# Side-chain preferences of a minibinder for a bacterial methyltransferase-like protein

The target was a bacterial methylated-DNA-protein-cysteine methyltransferase-like protein, and the binder was an 80-residue miniprotein.

Target sequence: MDEFEAIYALVRTIPAGCVLSYGEVGDRVGARPRTVGRAMAHSAEEDQVPWHRVVGSDGTLRVARHSPVLAAEQRRRLEKEGIVFDSRGRVPISFFW

Starting binder sequence: SSEEEDEKEDREFLEEIEKKLNPEERKLFLKIVEEEKKEIELLKAAGASEEEIEETYALLMFIAKRTILFEIALKKRKKQ

Modelled complex:
């Protein structure tokens, strides 16, 4: 199984209502965070990778720097799954799987 | 060096994505990539940990691609 497929498989196991950081995904599959990012960027819609469940290690939705609309969509998906953001707009550590 | 190898892999991966973009999409993609690279350089200058730097690299590629896909979808909705 190639490294990208291992990353996708791990991300698919993240339960609804939970998140991981890129580093935590990498730690679990034995991949560098940089490789996790390349794999996630390579994924297509048919791969059904729940990209919205991977966030910054500080709980921020880092896409907000470039697209507030994309960040709002990620937040919407996470909230639908039961995540409650703190007052600073971050995913609290208690939701990290 | 392994840093030179990482940069080569990143460049090749980014070029693969760029080939699939029209000129307007490519311009936005490259802008996002450049902004994240500047963030990485600032983190290095500030003495950030290797883990922080690696996480920012991971975010660079993911954010750039997802932003482009979502902005394209947004433009379609605005024309309705």
């Amino acid at each position: 199984m190639d490294e990208f497929e291992a990353i996708y498989a791990l991300v698919r196991t993240i339960p609804a209502g939970c998140v991981l950081s890129y580093g935590e995904v990498g730690d679990r599959v034995g991949a560098r965070p940089r490789t996790v990012g390349r794999a996630m960027a390579h994924s297509a819609e048919e791969d059904q990778v729940p990209w919205h469940r991977v966030v910054g290690s500080d709980g921020t939705l880092r896409v907000a720097r470039h697209s507030p609309v994309l960040a709002a969509e990620q937040r919407r998906r996470l909230e639908k799954e039961g995540i409650v953001f703190d007052s600073r707009g971050r995913v609290p550590i208690s939701f990290f799987w | 060096s392994s840093e030179e190898e990482d940069e080569k892999e990143d460049r090749e991966f980014l070029e693969e994505i760029e080939k699939k973009l029209n000129p307007e999409e490519r311009k936005l993609f490259l802008k996002i990539v450049e902004e994240e690279k500047k963030e990485i350089e600032l983190l290095k200058a500030a003495g950030a940990s290797e883990e922080e730097i690696e996480e920012t690299y991971a975010l660079l590629m993911f954010i750039a691609k997802r932003t482009i896909l979502f902005e394209i979808a947004l433009k379609k909705r605005k024309k309705q």

The site on the target was largely helical. It comprised a basic patch (Arg32, Arg34 and Arg38), a mostly nonpolar surface (Tyr22, Pro33, Met40, Ala41 and Trp51), and a stretch running from Arg62 through His66 to Leu70. The binder's first helix faced the basic patch, its second lay against Arg65 and His66, and its third ran across the site.

All structures and binding outcomes described here were computed, not measured. Each round introduced mutations into the baseline, the best design up to that point, and was judged against it.

## 1. Binder positions 36, 55 and 66

Were the binder to take on Glu36→Gln/Glu55→Asn/Arg66→Thr, the predicted result would be a loss of binding. Glu36 had formed a salt bridge with target Arg65, while Glu55 and Arg66 had hydrogen-bonded to target Ser57 and Ser43, respectively. The variant could not be placed reliably, so its contacts were unknown. Removing one charge and shortening two polar side chains may have weakened several anchors at once. The starting design remained the baseline.

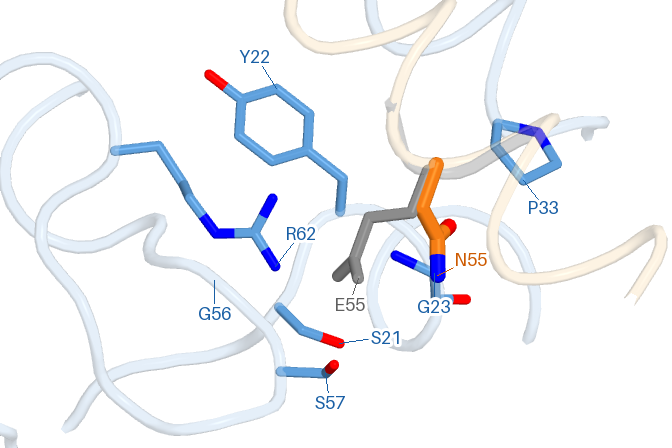
Glu55→Asn near target Tyr22, Ser57 and Arg62, with the old side chain in gray, the new one in orange and target residues in blue. Throughout, dashed lines are the polar contacts of just the one model drawn; a bond that most other predictions lack is treated as absent in the text.

## 2. Binder positions 62 and 66

Phe62→Trp/Arg66→Phe appeared to have little effect on predicted binding. Tryptophan kept the contacts of Phe62 with target Tyr22, Met40 and Trp51 and also reached Ala41 and Val63. Phe66 still lay against target Trp51 but could not hydrogen-bond to Ser43. Broader nonpolar contact may have offset the lost polar one. Neither mutation was retained.

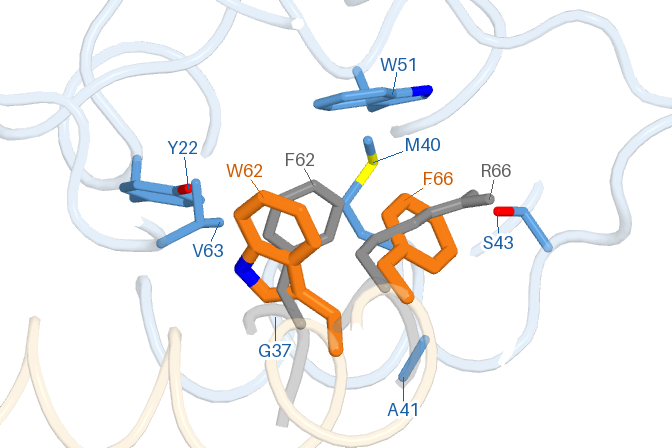
Phe62→Trp/Arg66→Phe with target Tyr22, Met40, Ser43 and Trp51.

## 3. Binder position 67

After Thr67→Met, predicted binding was essentially unchanged. The longer side chain kept threonine's contact with target His66 and extended to Ser67, but binder residues 59 and 63 lost contact with target Tyr22 and Arg62, respectively. The position seemed to accept extra length without profiting from it, and threonine stayed.

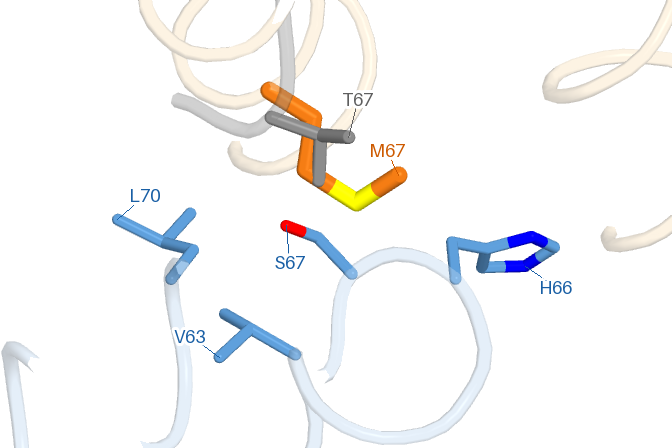
Thr67→Met beside target His66, Ser67 and Leu70.

## 4. Binder positions 59 and 63

With Leu59→Gln/Ile63→Met, the binder was predicted to bind far better. Gln59 lay against target Tyr22 and Arg62, and Met63 against Arg62, Val63 and His66, the same partners as before, so the contacts alone did not explain the gain. A polar amide may suit the neighborhood of an arginine better than leucine does, and flexible methionine may settle more easily than β-branched isoleucine. Their contributions could not be separated, and both entered the baseline.

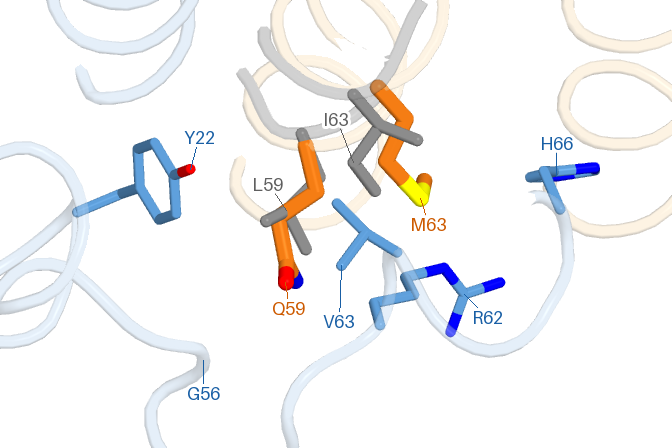
Leu59→Gln/Ile63→Met with target Tyr22, Arg62, Val63 and His66.

## 5. Binder positions 57 and 63

Tyr57→Gln/Met63→Phe appeared to impair predicted binding severely. Gln57 replaced tyrosine's packing against target Arg34 with a hydrogen bond. Phe63 kept only target Val63 among methionine's partners, and binder Glu36 and Glu54 lost their salt bridges to target arginines. A rigid ring at position 63 may have fitted poorly and displaced its neighbors, although the loss of tyrosine could also have mattered. The pair was discarded.

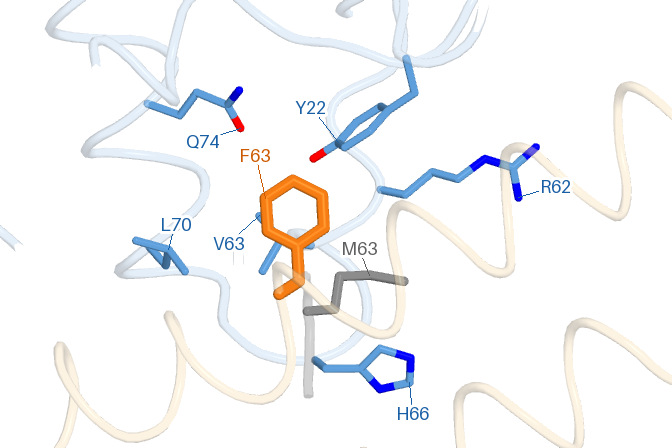
Met63→Phe near target Arg62, Val63 and His66.

## 6. Binder positions 59 and 66

Following Gln59→Phe/Arg66→Ile, predicted binding was reduced. Phe59 retained target Tyr22 and Arg62 and added Gly56. Ile66 touched target Leu70 but gave up arginine's hydrogen bonds to Ser43 and the Met40 backbone, while binder Met63 drew away from target Arg62 and His66. The new nonpolar contacts apparently did not repay these losses, and the baseline stood.

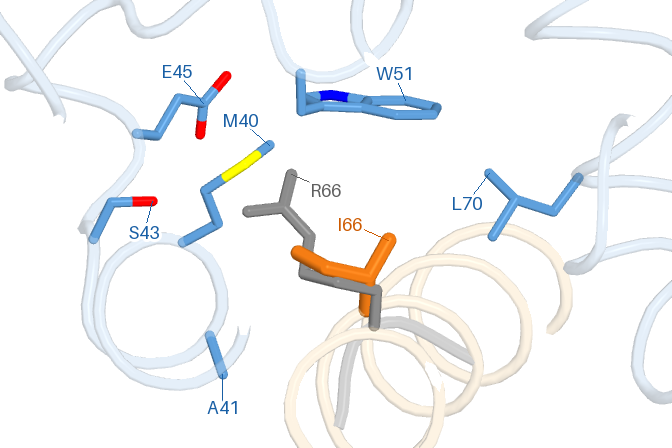
Arg66→Ile with target Met40, Ser43, Trp51 and Leu70.

## 7. Binder position 54

Were the binder to carry Glu54→Gln, the expected result would be improved binding. Glutamine stayed against target Pro33 and exchanged the salt bridge with Arg34 for a hydrogen bond. On the binder's first helix, Glu3 gained a salt bridge to that arginine as Asp6 lost one. With several acids already near target Arg34, a neutral amide may have eased the crowding of negative charge. This single mutation was carried forward.

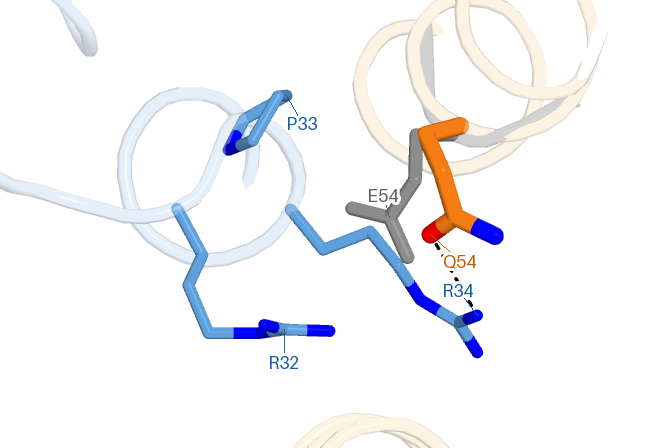
Glu54→Gln beside target Arg32, Pro33 and Arg34.

## 8. Binder positions 9, 39 and 58

Glu9→Leu/Glu39→Gly/Ala58→Val appeared to weaken predicted binding greatly. The glutamates had formed salt bridges with target Arg38 and Arg65, respectively, and Ala58 had sat against target Tyr22. No dependable binding geometry emerged. Glycine may have loosened the binder's second helix, or valine may have been too bulky for alanine's place, but the cause remained open. The variant was dropped.

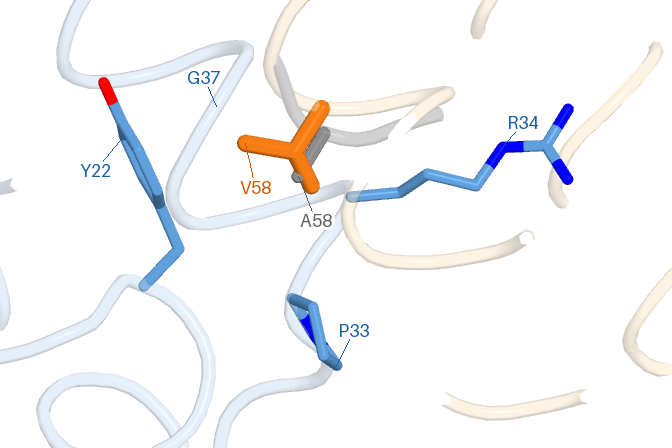
Ala58→Val near target Tyr22, Pro33 and Gly37.

## 9. Binder positions 6 and 66

After Asp6→Gln/Arg66→Gly, predicted binding was sharply reduced. Gln6 still rested on target Arg32 and Arg34, without the salt bridge to Arg32. Gly66 merely grazed target Leu70, and arginine's hydrogen bonds to Ser43 and the backbone of Met40 and Ala41 disappeared. Losing those bonds while placing glycine in a helix seemed the likelier cause. The baseline was kept.

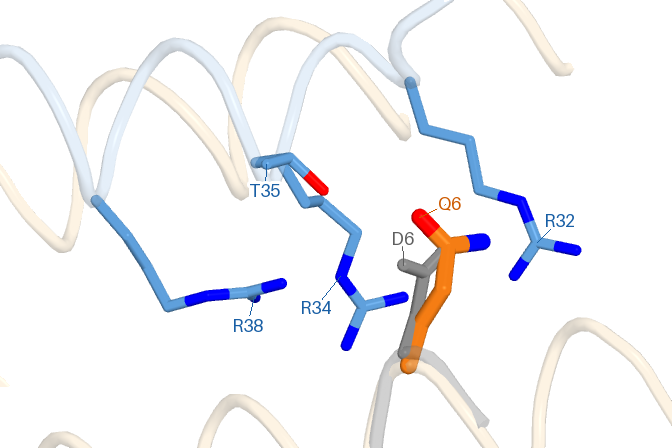
Asp6→Gln with target Arg32, Arg34 and Arg38.

## 10. Binder positions 39, 61 and 62

A binder bearing Glu39→Arg/Met61→Arg/Phe62→Tyr was predicted to suffer a large loss of binding. Its position on the target was too uncertain to assign contacts. Glu39 had paired with target Arg65 and Met61 had lain against target Arg38, so both new arginines risked charge repulsion. Tyrosine also brought a hydroxyl toward nonpolar target Met40 and Trp51. None of the three was adopted.

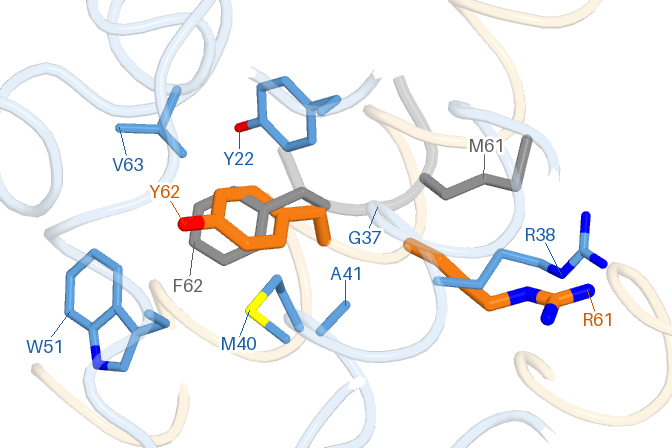
Met61→Arg/Phe62→Tyr near target Arg38, Met40 and Trp51.

## 11. Binder positions 9 and 57

Glu9→Tyr/Tyr57→Asn appeared to be strongly detrimental to predicted binding. Tyr9 packed against target Arg38 without glutamate's salt bridge, and Asn57 kept contact with target Arg34 while adding a hydrogen bond. As in round 5, an amide at position 57 accompanied a large decline, suggesting that the aromatic ring served better against the arginine, though neither round isolated it. The baseline did not change.

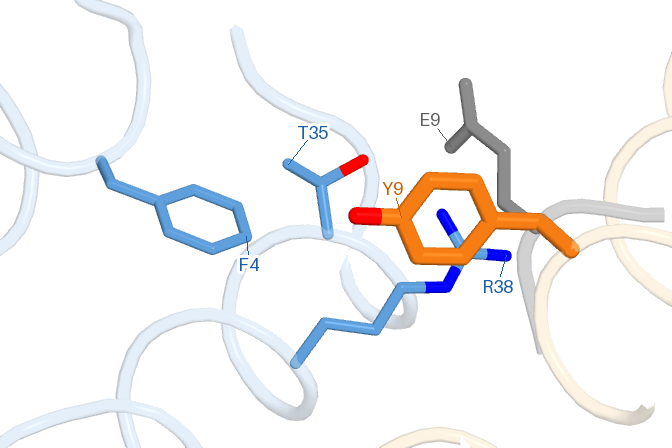
Glu9→Tyr near target Phe4, Thr35 and Arg38.

## 12. Binder positions 7, 9 and 65

Following Glu7→Gln/Glu9→Arg/Lys65→Asn, predicted binding was about the same. Residue 7 remained at the fringe of target Arg34, and Asn65 replaced lysine's packing on target Ala41 with a hydrogen bond to its backbone. Arg9 still lay against target Arg38 despite the charge reversal, which suggested that the salt bridge from position 9 was dispensable. The mutations were not carried forward.

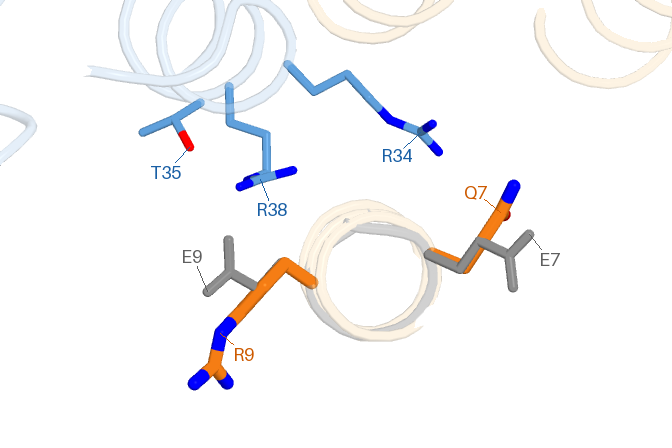
Glu7→Gln/Glu9→Arg with target Arg34, Thr35 and Arg38.

## 13. Binder positions 13 and 36

Were the binder to take on Phe13→Asp/Glu36→Asp, the predicted result would be much weaker binding. Asp13 gained a salt bridge to target Arg38 and a hydrogen bond to His42, but it lost phenylalanine's contact with Ala41, and binder Asp10 no longer paired with target Arg38. The shorter Asp36 kept its hydrogen bond to target His66 but lost the salt bridges to Arg62 and Arg65. Charge alone seemed a poor substitute for surface and reach, and the pair was rejected.

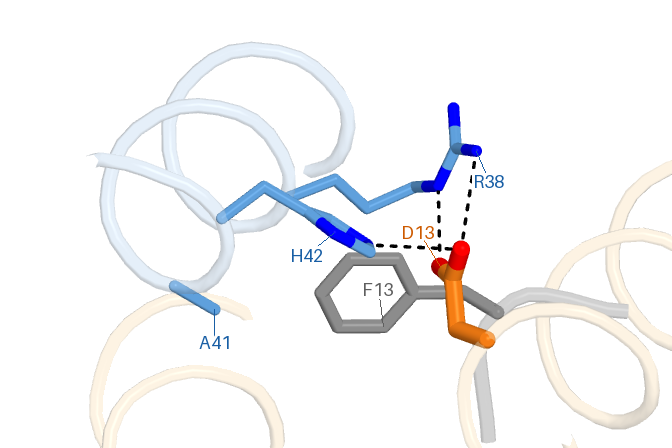
Phe13→Asp beside target Arg38, Ala41 and His42.

## 14. Binder positions 6, 13 and 36

Asp6→Pro/Phe13→Val/Glu36→Gln appeared to reduce predicted binding drastically, and no credible complex was obtained. Proline may have distorted the binder's first helix, where Asp6 had paired with target Arg32. Valine offered less surface to target Arg38, Ala41 and His42, and glutamine could not form salt bridges with Arg62 and Arg65. Any of these could have contributed, and the baseline was retained.

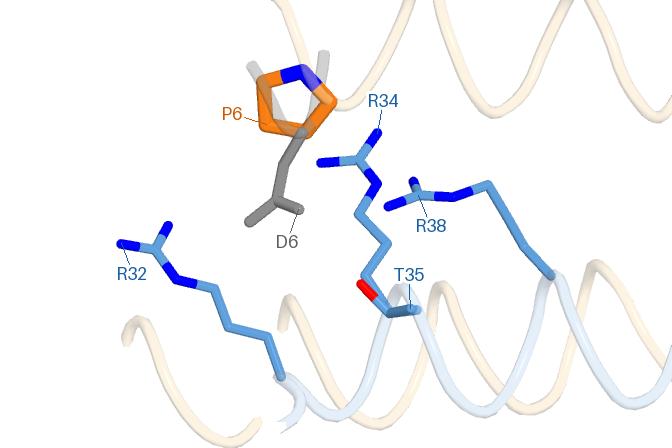
Asp6→Pro near target Arg32, Arg34 and Arg38.

## 15. Binder positions 3 and 59

After Glu3→Pro/Gln59→Val, predicted binding was greatly reduced. Pro3 made no lasting contact where glutamate had paired with target Arg34. Val59 touched target Tyr22 and Arg62 as glutamine had, but binder Glu55 gained a salt bridge to target Arg62 as Glu36 lost one. The result was consistent with a preference for a polar residue at position 59, although the proline confounded it. Neither mutation was kept.

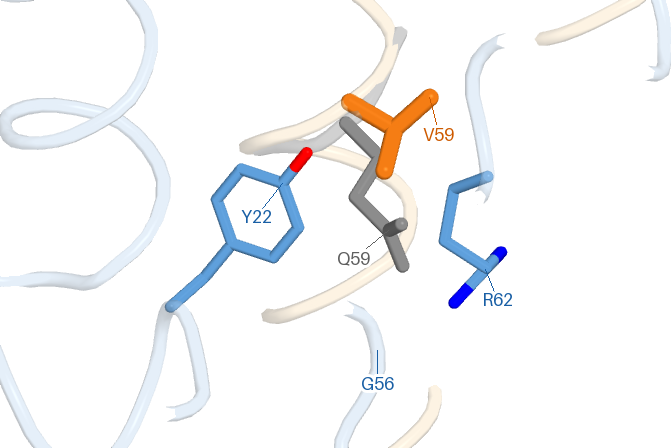
Gln59→Val with target Tyr22, Gly56 and Arg62.

## 16. Binder positions 10 and 54

With Asp10→Trp/Gln54→Tyr, the binder was expected to bind far more weakly. Asp10 had bridged target Arg34 and Arg38, and Gln54 had contacted Pro33 and Arg34. The variant had no reliably modelled position. Large aromatics may have crowded the basic patch while removing a central acid, and the baseline again stood.

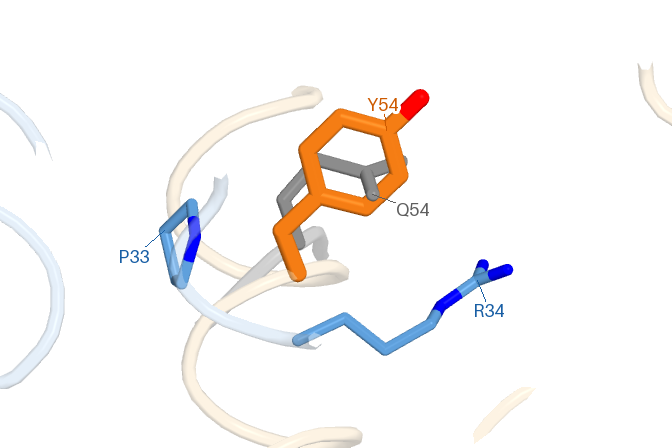
Gln54→Tyr beside target Pro33 and Arg34.

## 17. Binder positions 6, 7 and 9

Asp6→Gln/Glu7→Asp/Glu9→Leu appeared to improve predicted binding. Gln6 stayed against target Arg32 and Arg34, trading the Arg32 salt bridge for a hydrogen bond to Arg38. Asp7 formed a salt bridge with target Arg34, which Glu7 had hardly reached, while binder Gln54 lost its hydrogen bond there. Leu9 kept the packing on target Arg38 without the charge.

Fewer, better-placed acids may have suited the patch, and all three mutations entered the baseline. The presence of Leu9 and Gln6 here suggested that the declines in rounds 8 and 9 owed more to the accompanying mutations.

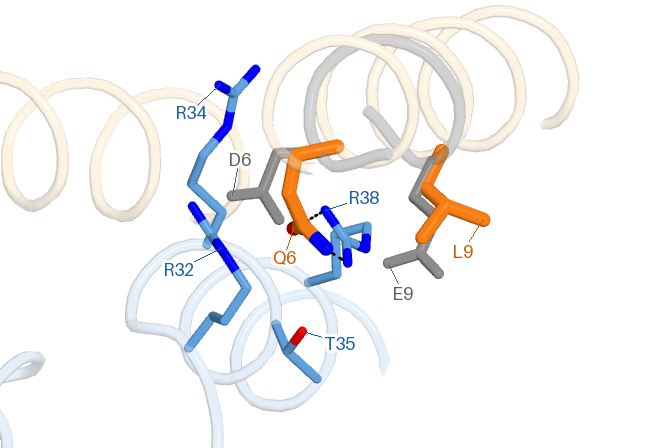
Asp6→Gln/Glu9→Leu with target Arg32, Arg34 and Arg38.

## 18. Binder positions 2, 6 and 62

Following Ser2→Arg/Gln6→Met/Phe62→Tyr, predicted binding fell steeply, and the complex could not be modelled with confidence. Arginine introduced a like charge where Ser2 had hydrogen-bonded to target Arg32, and methionine lacked the amide with which Gln6 had bonded to target Arg38. Tyr62 recurred from round 10, again raising the possibility that a hydroxyl was unwelcome beside target Met40 and Trp51. The variant was set aside.

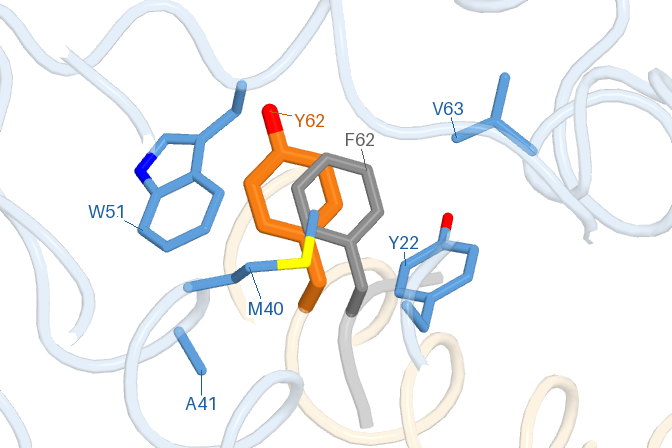
Phe62→Tyr near target Tyr22, Met40 and Trp51.

## The final design and the preferences of the target

The best design came from round 17 and carried Asp6→Gln/Glu7→Asp/Glu9→Leu/Glu54→Gln/Leu59→Gln/Ile63→Met. Its interface was modelled with confidence, and it was predicted to bind far better than the starting design.

Final binder sequence: SSEEEQDKLDREFLEEIEKKLNPEERKLFLKIVEEEKKEIELLKAAGASEEEIQETYAQLMFMAKRTILFEIALKKRKKQ

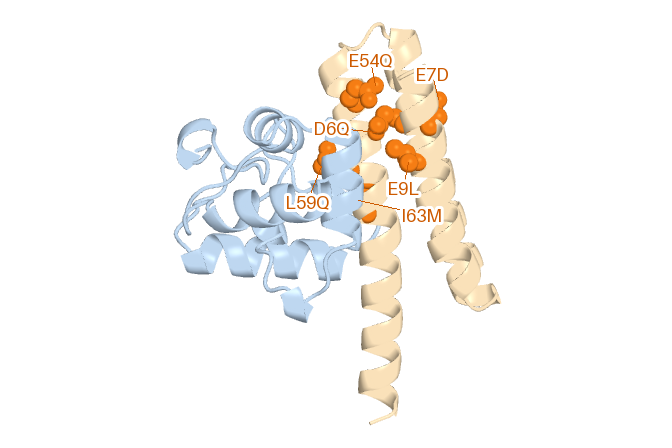
The whole final complex, with the target in pale blue, the binder in pale orange and side chains that differ from the start as orange spheres.

At the target's basic patch, the predictions favored a mixture of acids and neutral side chains. Binder Asp7 and Asp10 supplied the salt bridges, Gln6 and Gln54 supplied uncharged amides, and Leu9, Phe13, Tyr57 and Met61 lay against the arginines. Across the site, they favored a long acid at binder position 36, able to reach target Arg62 and Arg65, with Glu55 bonding to target Ser57.

Along the binder's third helix, the predictions favored Gln59 together with flexible Met63, the pair that gave the largest gain. They also favored a nonpolar aromatic at position 62, against target Met40 and Trp51, and arginine at 66, bonding to target Ser43 and the nearby backbone. Phe66 was tolerated alongside Trp62, and position 67 accepted either threonine or methionine.

The predictions disfavored designs with glycine or proline in the binding helices, smaller residues at binder positions 13 and 57, a shortened or neutralized acid at 36, tyrosine at 62, or a rigid ring at 63. New arginines facing the target's own were also suspect, although one was tolerated at position 9. Because these mutations were tested in combination, each individual preference remained an inference.